# Substitutions in an antibody Fv directed at a bdelloid AMP-binding enzyme C-terminal domain-containing protein

Target sequence: MIIRGGVNIYPIEIENVIIEHPSVAEAQIFSIPDERYGEEVCAWIKLKPNAPKCEPNDITQFLTDKIAFFKIPKHIRIVDKFIMTPTGKVQKFKLSEAMVHELKERGDSKK

Starting Fv: VH: QVQLVQSGAEVKKPGASVKVSCKASGYTFTFALIHWVRQAPGQGLEWMGWIDPEDGYANYAQKVQGRVTMTADTSTSTAYMDLRSLRSDDTAVYYCARTDRHGIIDVWGQGTTVTVSS VL: DIVMTQTPLSLSVTPGQPASISCKSSQSVVNKFGKIFFYWYLQKPGQPPQLLIYEASKRASGVPDRFSGSGSGTDFTLKISRVEAEDVGIYYCMQRVGEPFTFGQGTKVEIK

Here is the predicted structure of the unmutated complex.
């Protein structure tokens, strides 16, 4: 569960909508720390094999009018694989740490 | 010198509506949420919801869901709270308050007294 | 809803003496990233609330250093080292970790 500006956002709700996109194989919705809202929504997206080119903005456009605007992930990344345990489980807190690190390297963390 | 200035006191009958304004100055209006909080006579503070002026999305407390509409006019830096189907237990002072850039509610308007009586 | 319980509800203090107000939340007010969504407000007679302490322990701009906040998780304390006449009013704790955002019942501080 993500709490953004005091509002409960459930990752599975967003994940279930994103996987309807024809190019998407898997989606992981998680949060990072945010100064304004406490938490901000992030998405890591794994594409289907041989999927057409798909950029983060294509995911944003797909979600437009399908979920409330404030639930649309602010930060979207297309990835080849997720960070997993040796048993193959995705650990969302590790995705959060990786996303924070990546935003710092891009200079977006001061926003 | 961040300031929120609210509209004047209102007296209403049960079943009517009230619209309270909150004019912001001294900061970029779209960079902060506007919260609405009310205080019944002799009572504590009750949070009613917030609006994000950047996109106009409002989030309401469940207790007032369905009766309240919060809006923001970015051209005038003014937020509005419209409460409908007024009841006597809606008698309160209504405050707007903004968050700072860290999401902390730090500046409050002077309050607007709304009296609902038959 | 997260219930915020203040004690005492009323406090009468001799000028220059210390005061202490407790606030307990029914759930943690710390988010998964360790950020503390706990605040103290003062409402002086005839005025709107004003922020005193944010994130449990940080003084807002212009707040005298005789005010201090402490606490963790669900238990928080506001201390006034030397109460002055201008400190009269109702003190509210508040949480912003989850909706609805909730306030304590208030602690009225008076001068003897």
């Amino acid at each position: 569960m993500i709490i953004r500006g005091g509002v409960n956002i459930y990752p599975i709700e967003i994940e279930n909508v994103i996987i309807e996109h024809p190019s998407v194989a898997e989606a992981q919705i998680f949060s990072i720390p945010d100064e304004r809202y406490g938490e901000e929504v992030c998405a890591w997206i794994k594409l289907k094999p041989n999927a057409p080119k798909c950029e983060p903005n294509d995911i944003t456009q797909f979600l437009t009018d399908k979920i409330a605007f404030f639930k649309i992930p602010k930060h979207i990344r297309i990835v080849d694989k997720f960070i997993m345990t040796p048993t193959g489980k995705v650990q969302k807190f590790k995705l959060s740490e990786a996303m924070v690190h990546e935003l710092k390297e891009r200079g977006d963390s001061k926003k | 010198q961040v300031q929120l200035v609210q509209s004047g006191a209102e007296v209403k009958k049960p079943g009517a509506s009230v619209k309270v304004s909150c004019k912001a100055s001294g900061y970029t209006f779209t960079f902060a949420l506007i919260h609405w909080v009310r205080q019944a006579p002799g009572q504590g503070l009750e949070w009613m919801g917030w609006i994000d002026p950047e996109d106009g999305y409002a989030n309401y407390a469940q207790k007032v869901q369905g009766r309240v509409t919060m809006t923001a006019d970015t051209s005038t830096s003014t937020a509005y709270m419209d409460l409908r189907s007024l009841r006597s237990d809606d008698t309160a002072v209504y405050y707007c308050a903004r968050t700072d850039r860290h999401g902390i509610i730090d500046v409050w308007g002077q309050g607007t007294t709304v009296t609902v009586s038959s | 809803d997260i219930v915020m319980t203040q004690t005492p509800l009323s406090l009468s203090v001799t000028p220059g003496q210390p005061a202490s107000i407790s606030c307990k939340s029914s759930q943690s007010v710390v988010n998964k990233f360790g950020k503390i969504f706990f605040y103290w407000y003062l409402q002086k007679p005839g005025q709107p609330p004003q922020l005193l302490i944010y994130e449990a322990s940080k003084r807002a701009s212009g707040v005298p250093d005789r005010f201090s906040g402490s606490g963790s998780g669900t238990d928080f304390t506001l201390k006034i080292s030397r109460v002055e006449a201008e400190d009269v009013g109702i003190y509210y704790c508040m949480q912003r970790v989850g909706e609805p955002f909730t306030f304590g019942q208030g602690t009225k501080v008076e001068i003897k």

In the starting model, VH faced target residues Gly5, Arg36 and Tyr37 in loops and Phe69 and Phe70 in a helix. VL met target Met1, Gly6 and both ends of the Ser31–Glu39 stretch. Numbering is sequential within each chain; binder residues are marked VH or VL, and unmarked residues belong to the target. All structures and binding outcomes were computed rather than measured.

## VH D55L

VH D55L was predicted to yield a looser binder than the starting design, the initial baseline. The CDR-H2 aspartate had rested against Phe69, and the variant could not be placed reliably. Leucine might seem a natural partner for an aromatic ring, so that contact did not explain the loss.

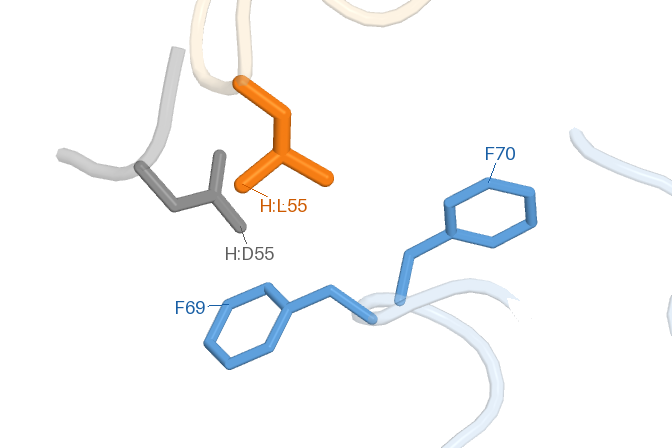
VH D55L beside Phe69 and Phe70, with the old side chain gray, the new one orange and target residues blue. Throughout, dashed lines are the polar contacts of just the one model drawn; only those that persist from model to model count as bonds in the text.

## VL N31S

If tested, VL N31S would be expected to fall behind the baseline. The CDR-L1 asparagine had only grazed Gly38 and Glu39, yet serine left the binding geometry uncertain. Asparagine may have helped shape its own loop.

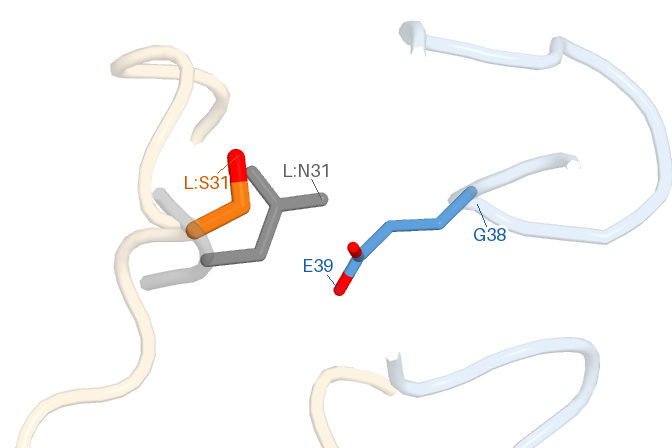
VL N31S near Gly38 and Glu39.

## VH Y57W/VL K32P

With VH Y57W/VL K32P, the Fv was predicted to bind less readily, and no dependable complex emerged. VH Tyr57 had packed against Phe70, while VL Lys32 had formed a salt bridge with Glu39 and a hydrogen bond to the Met1 backbone. Proline could supply neither bond, although the bulkier tryptophan may also have contributed.

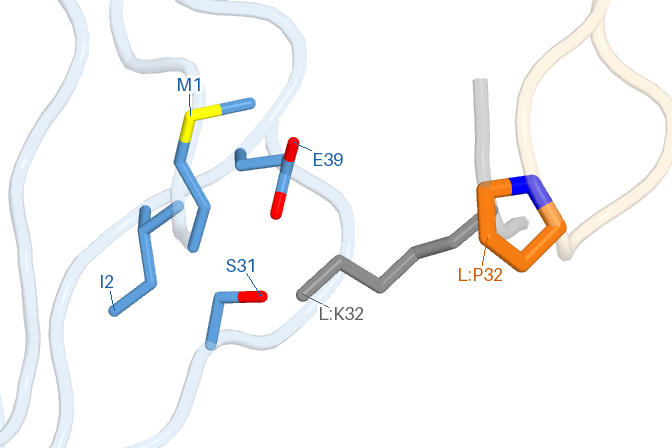
VL K32P, laid onto the earlier design's pose, with Met1, Ile2, Ser31 and Glu39.

## VH F31D

VH F31D yielded a predicted tighter binder and became the baseline. The CDR-H1 phenylalanine had scarcely reached Arg36, whereas aspartate hydrogen-bonded to it through its own backbone. A negative charge probably also suited the neighbourhood of arginine better than a hydrophobic ring.

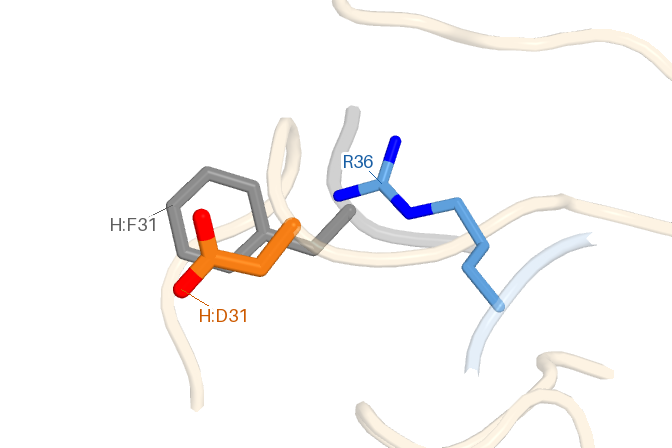
VH F31D beside Arg36.

## VH Y57V

VH Y57V was expected to come out far behind the baseline. Tyrosine had lain against Phe70, and the valine variant had no trustworthy placement. A short, branched side chain probably could not replace that aromatic surface.

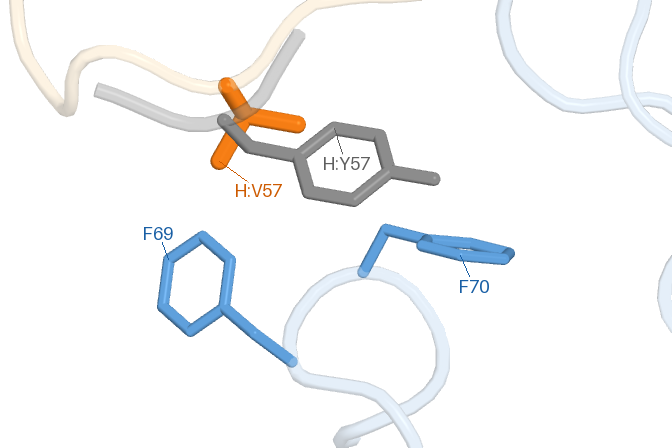
VH Y57V with Phe69 and Phe70.

## VH T30L/VL K32Q

Carrying VH T30L/VL K32Q, the Fv was predicted to bind far less readily, with its orientation unresolved. In the baseline, VH Thr30 only brushed Arg36, whereas VL Lys32 bonded to Met1, Ser31 and Glu39. Neutral glutamine could not retain the salt bridge, a plausible cause, although neither substitution was examined alone.

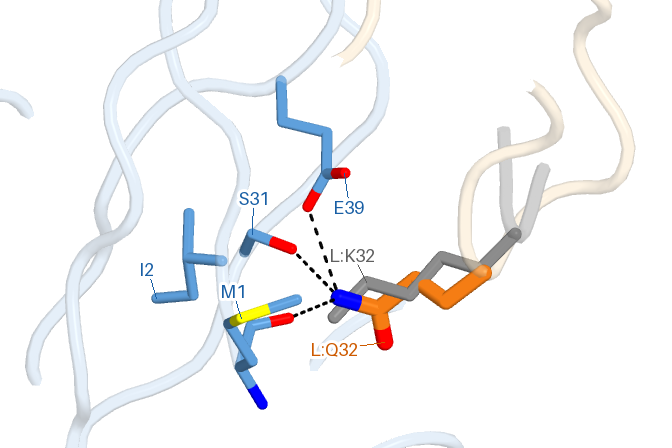
VL K32Q among Met1, Ile2, Ser31 and Glu39.

## VH W50F/VL F33M

VH W50F/VL F33M was modelled as a much looser binder, without a reliable pose. VH Trp50 had donated a hydrogen bond to the Gly5 backbone, which a phenylalanine ring cannot do. VL Phe33 had covered Ser31, Ile32, Pro33 and Glu39, a patch that flexible methionine might fit less well. Either change could have been responsible.

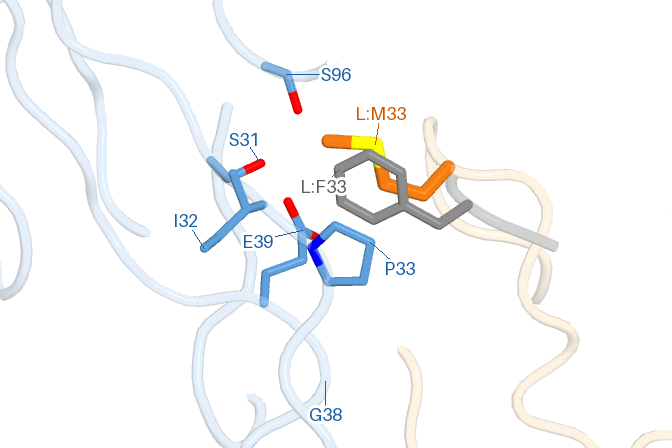
VL F33M facing Ser31, Ile32, Pro33 and Glu39.

## VL K35R/V97L

VL K35R/V97L was expected to come out far ahead and became the baseline. In CDR-L1, lysine had hardly contacted Glu35, whereas arginine hydrogen-bonded to the backbones of Asp34 and Glu35. In CDR-L3, leucine packed against Ile3, which valine had merely skimmed. Greater reach at either site or both apparently outweighed the loss of contacts between VH Leu33 and Tyr37, VH Trp50 and Gly5, and VH Glu54 and Arg36.

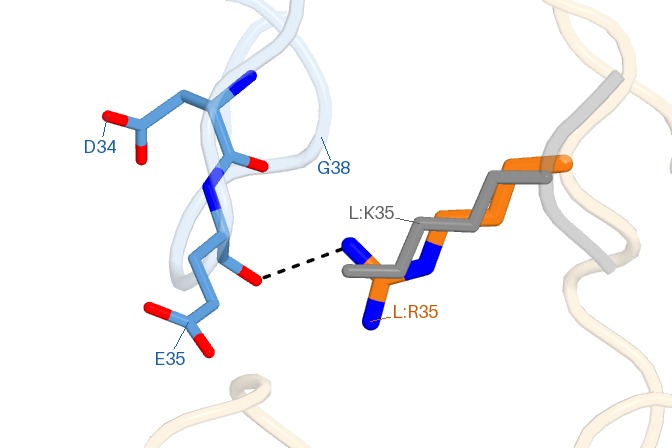
VL K35R with Asp34, Glu35 and Gly38.

## VH H102Q/VL G98Q/VL E99N

With VH H102Q/VL G98Q/VL E99N, the Fv was predicted to bind more readily, and all three were carried forward. Where glycine had only grazed Gly6, VL Gln98 packed against Ile3 and hydrogen-bonded to Asn8. VL Asn99 kept the backbone bond to Gly6 but lost the packing there, and VH Gln102 gave up histidine's hydrogen bond and packing with Glu35. VH Leu33 and VH Trp50 regained their contacts. This variant alone could not apportion the gain.

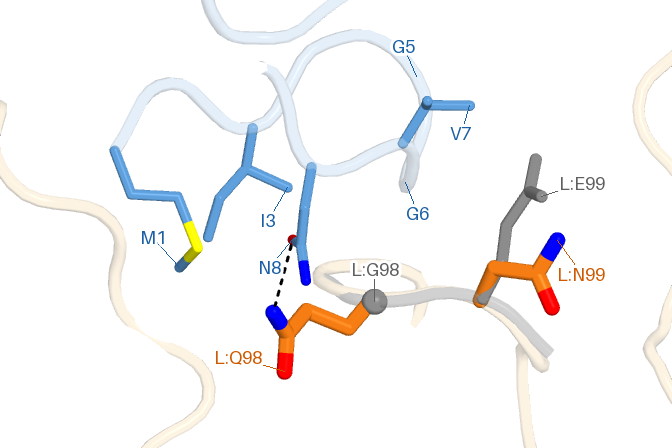
VL G98Q/E99N near Ile3, Gly6 and Asn8.

## VH Q102H

The reversion VH Q102H yielded a binder predicted to equal the baseline, which kept glutamine. Histidine restored the hydrogen bond to Glu35 without evident benefit, suggesting that the preceding gain had come from the CDR-L3 pair.

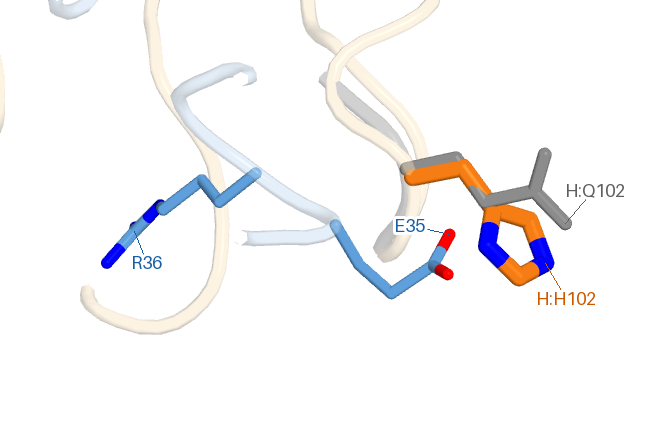
VH Q102H beside Glu35 and Arg36.

## VH Q102G/G103L

If tested, VH Q102G/G103L would be expected to finish level with the baseline, and it was not retained. In CDR-H3, VH position 102 remained marginal, while VH Leu103 lay along Glu35 to Gly38, where glycine had made little contact. VH Thr30 and VH Asp52 also gained contacts, but VL Arg35 lost its backbone partners, so gains and losses may have cancelled.

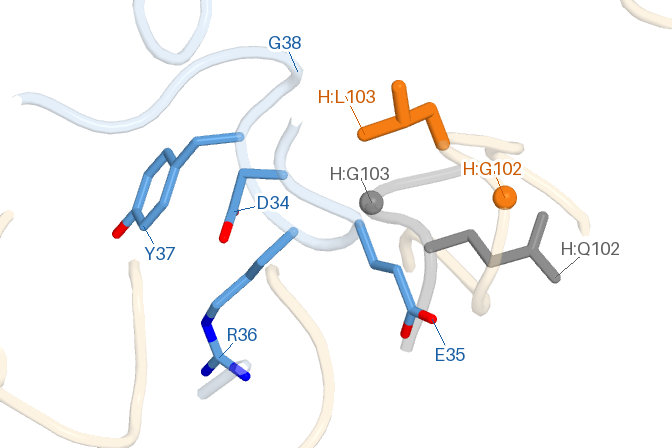
VH Q102G/G103L along the Asp34–Gly38 segment.

## VL R96T

Bearing VL R96T, the Fv was predicted to bind as before, and the baseline stood. The CDR-L3 arginine had only brushed Arg36 and threonine made no persistent contact, consistent with a peripheral position.

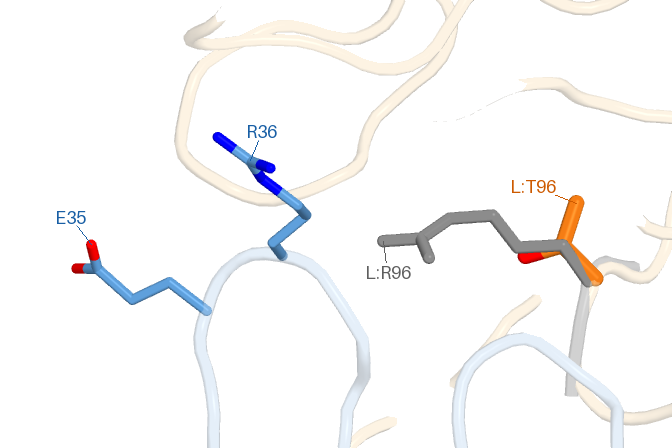
VL R96T near Glu35 and Arg36.

## VH L33T/VL R35L/VL L97V

VH L33T/VL R35L/VL L97V was predicted to yield a far looser binder. VH Thr33 and VL Val97 scarcely reached Tyr37 and Ile3, respectively, where the leucines had packed. VL Leu35 leaned on Gly38 but lacked arginine's hydrogen bonds, and VL Gln98 lost its bond to Asn8. New contacts from VL Asn31 and VL Asn99 apparently did not compensate, and no single substitution could be blamed.

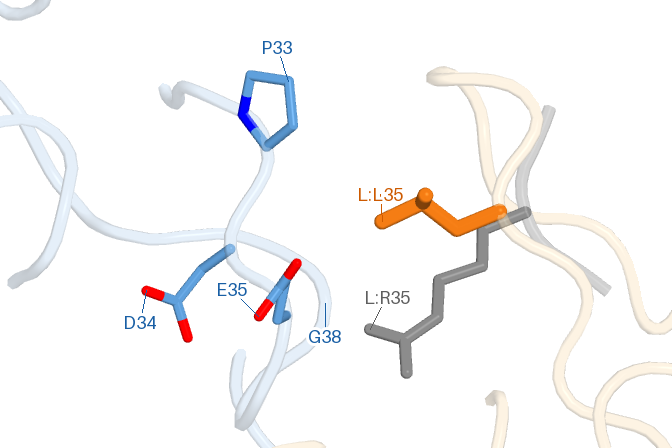
VL R35L with Pro33, Asp34, Glu35 and Gly38.

## VL R96K

VL R96K was expected to come out level with the baseline and was not adopted. Like threonine, lysine lost the faint contact with Arg36, suggesting that charge mattered little here.

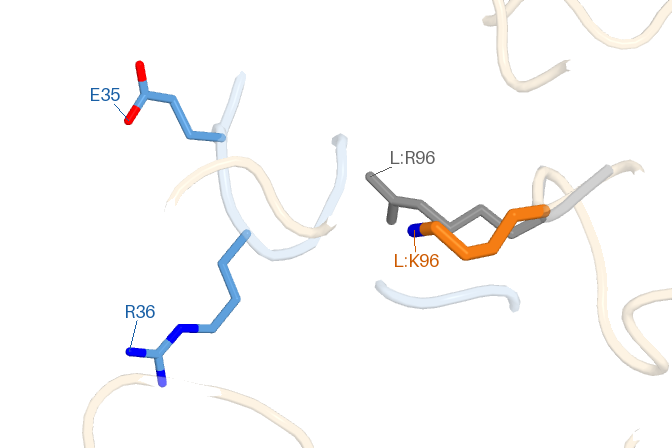
VL R96K near Glu35 and Arg36.

## VL F33N

With VL F33N, the Fv was predicted to bind less readily. Asparagine kept the packing against Pro33 but not against Ser31, Ile32 or Glu39, probably because a small polar group could not span the surface covered by the ring.

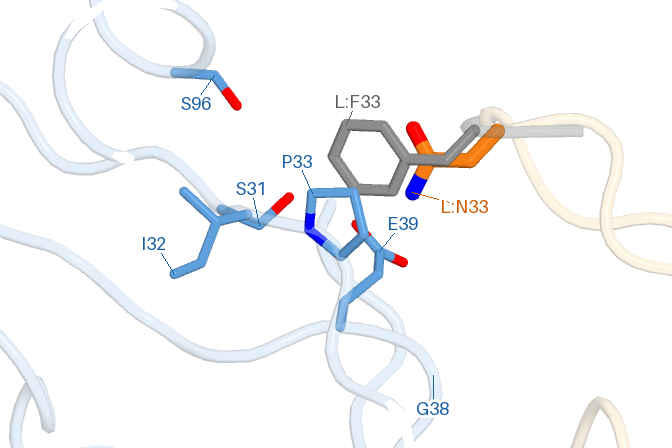
VL F33N facing Ser31, Ile32, Pro33 and Glu39.

## The resulting design and the target's preferences

The best design combined VH F31D/H102Q with VL K35R/V97L/G98Q/E99N. Its interface was modelled with confidence, and its predicted binding was far better than that of the starting Fv.

Final Fv: VH: QVQLVQSGAEVKKPGASVKVSCKASGYTFTDALIHWVRQAPGQGLEWMGWIDPEDGYANYAQKVQGRVTMTADTSTSTAYMDLRSLRSDDTAVYYCARTDRQGIIDVWGQGTTVTVSS VL: DIVMTQTPLSLSVTPGQPASISCKSSQSVVNKFGRIFFYWYLQKPGQPPQLLIYEASKRASGVPDRFSGSGSGTDFTLKISRVEAEDVGIYYCMQRLQNPFTFGQGTKVEIK

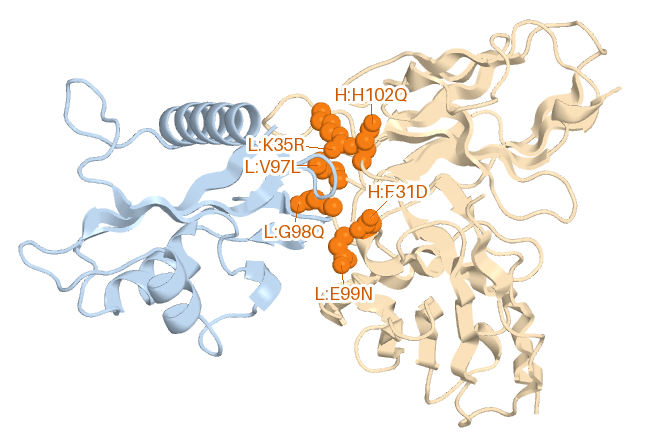
The final complex, with the target pale blue, the binder pale orange and side chains that differ from the start as orange spheres.

The predictions favored aromatic rings at VH 57, against Phe70, and VL 33, over Ser31–Pro33, together with aspartate at VH 31 near Arg36. They also favored keeping VH Asp55 and VL Asn31, for reasons the contacts left unclear.

Evidence from combined substitutions supported lysine at VL 32 for Glu39, and hydrogen-bond donors facing the target backbone, namely VL Arg35 and VH Trp50. It likewise supported leucines at VH 33 and VL 97 to reach Tyr37 and Ile3, and glutamine at VL 98 to reach Asn8.

VH 102 and VL 96 tolerated the replacements tried, and extra CDR-H3 contact brought no net predicted gain. The changes to avoid, on these predictions, were those that shrank the packing side chains or stripped CDR-L1 of its positively charged hydrogen-bond donors.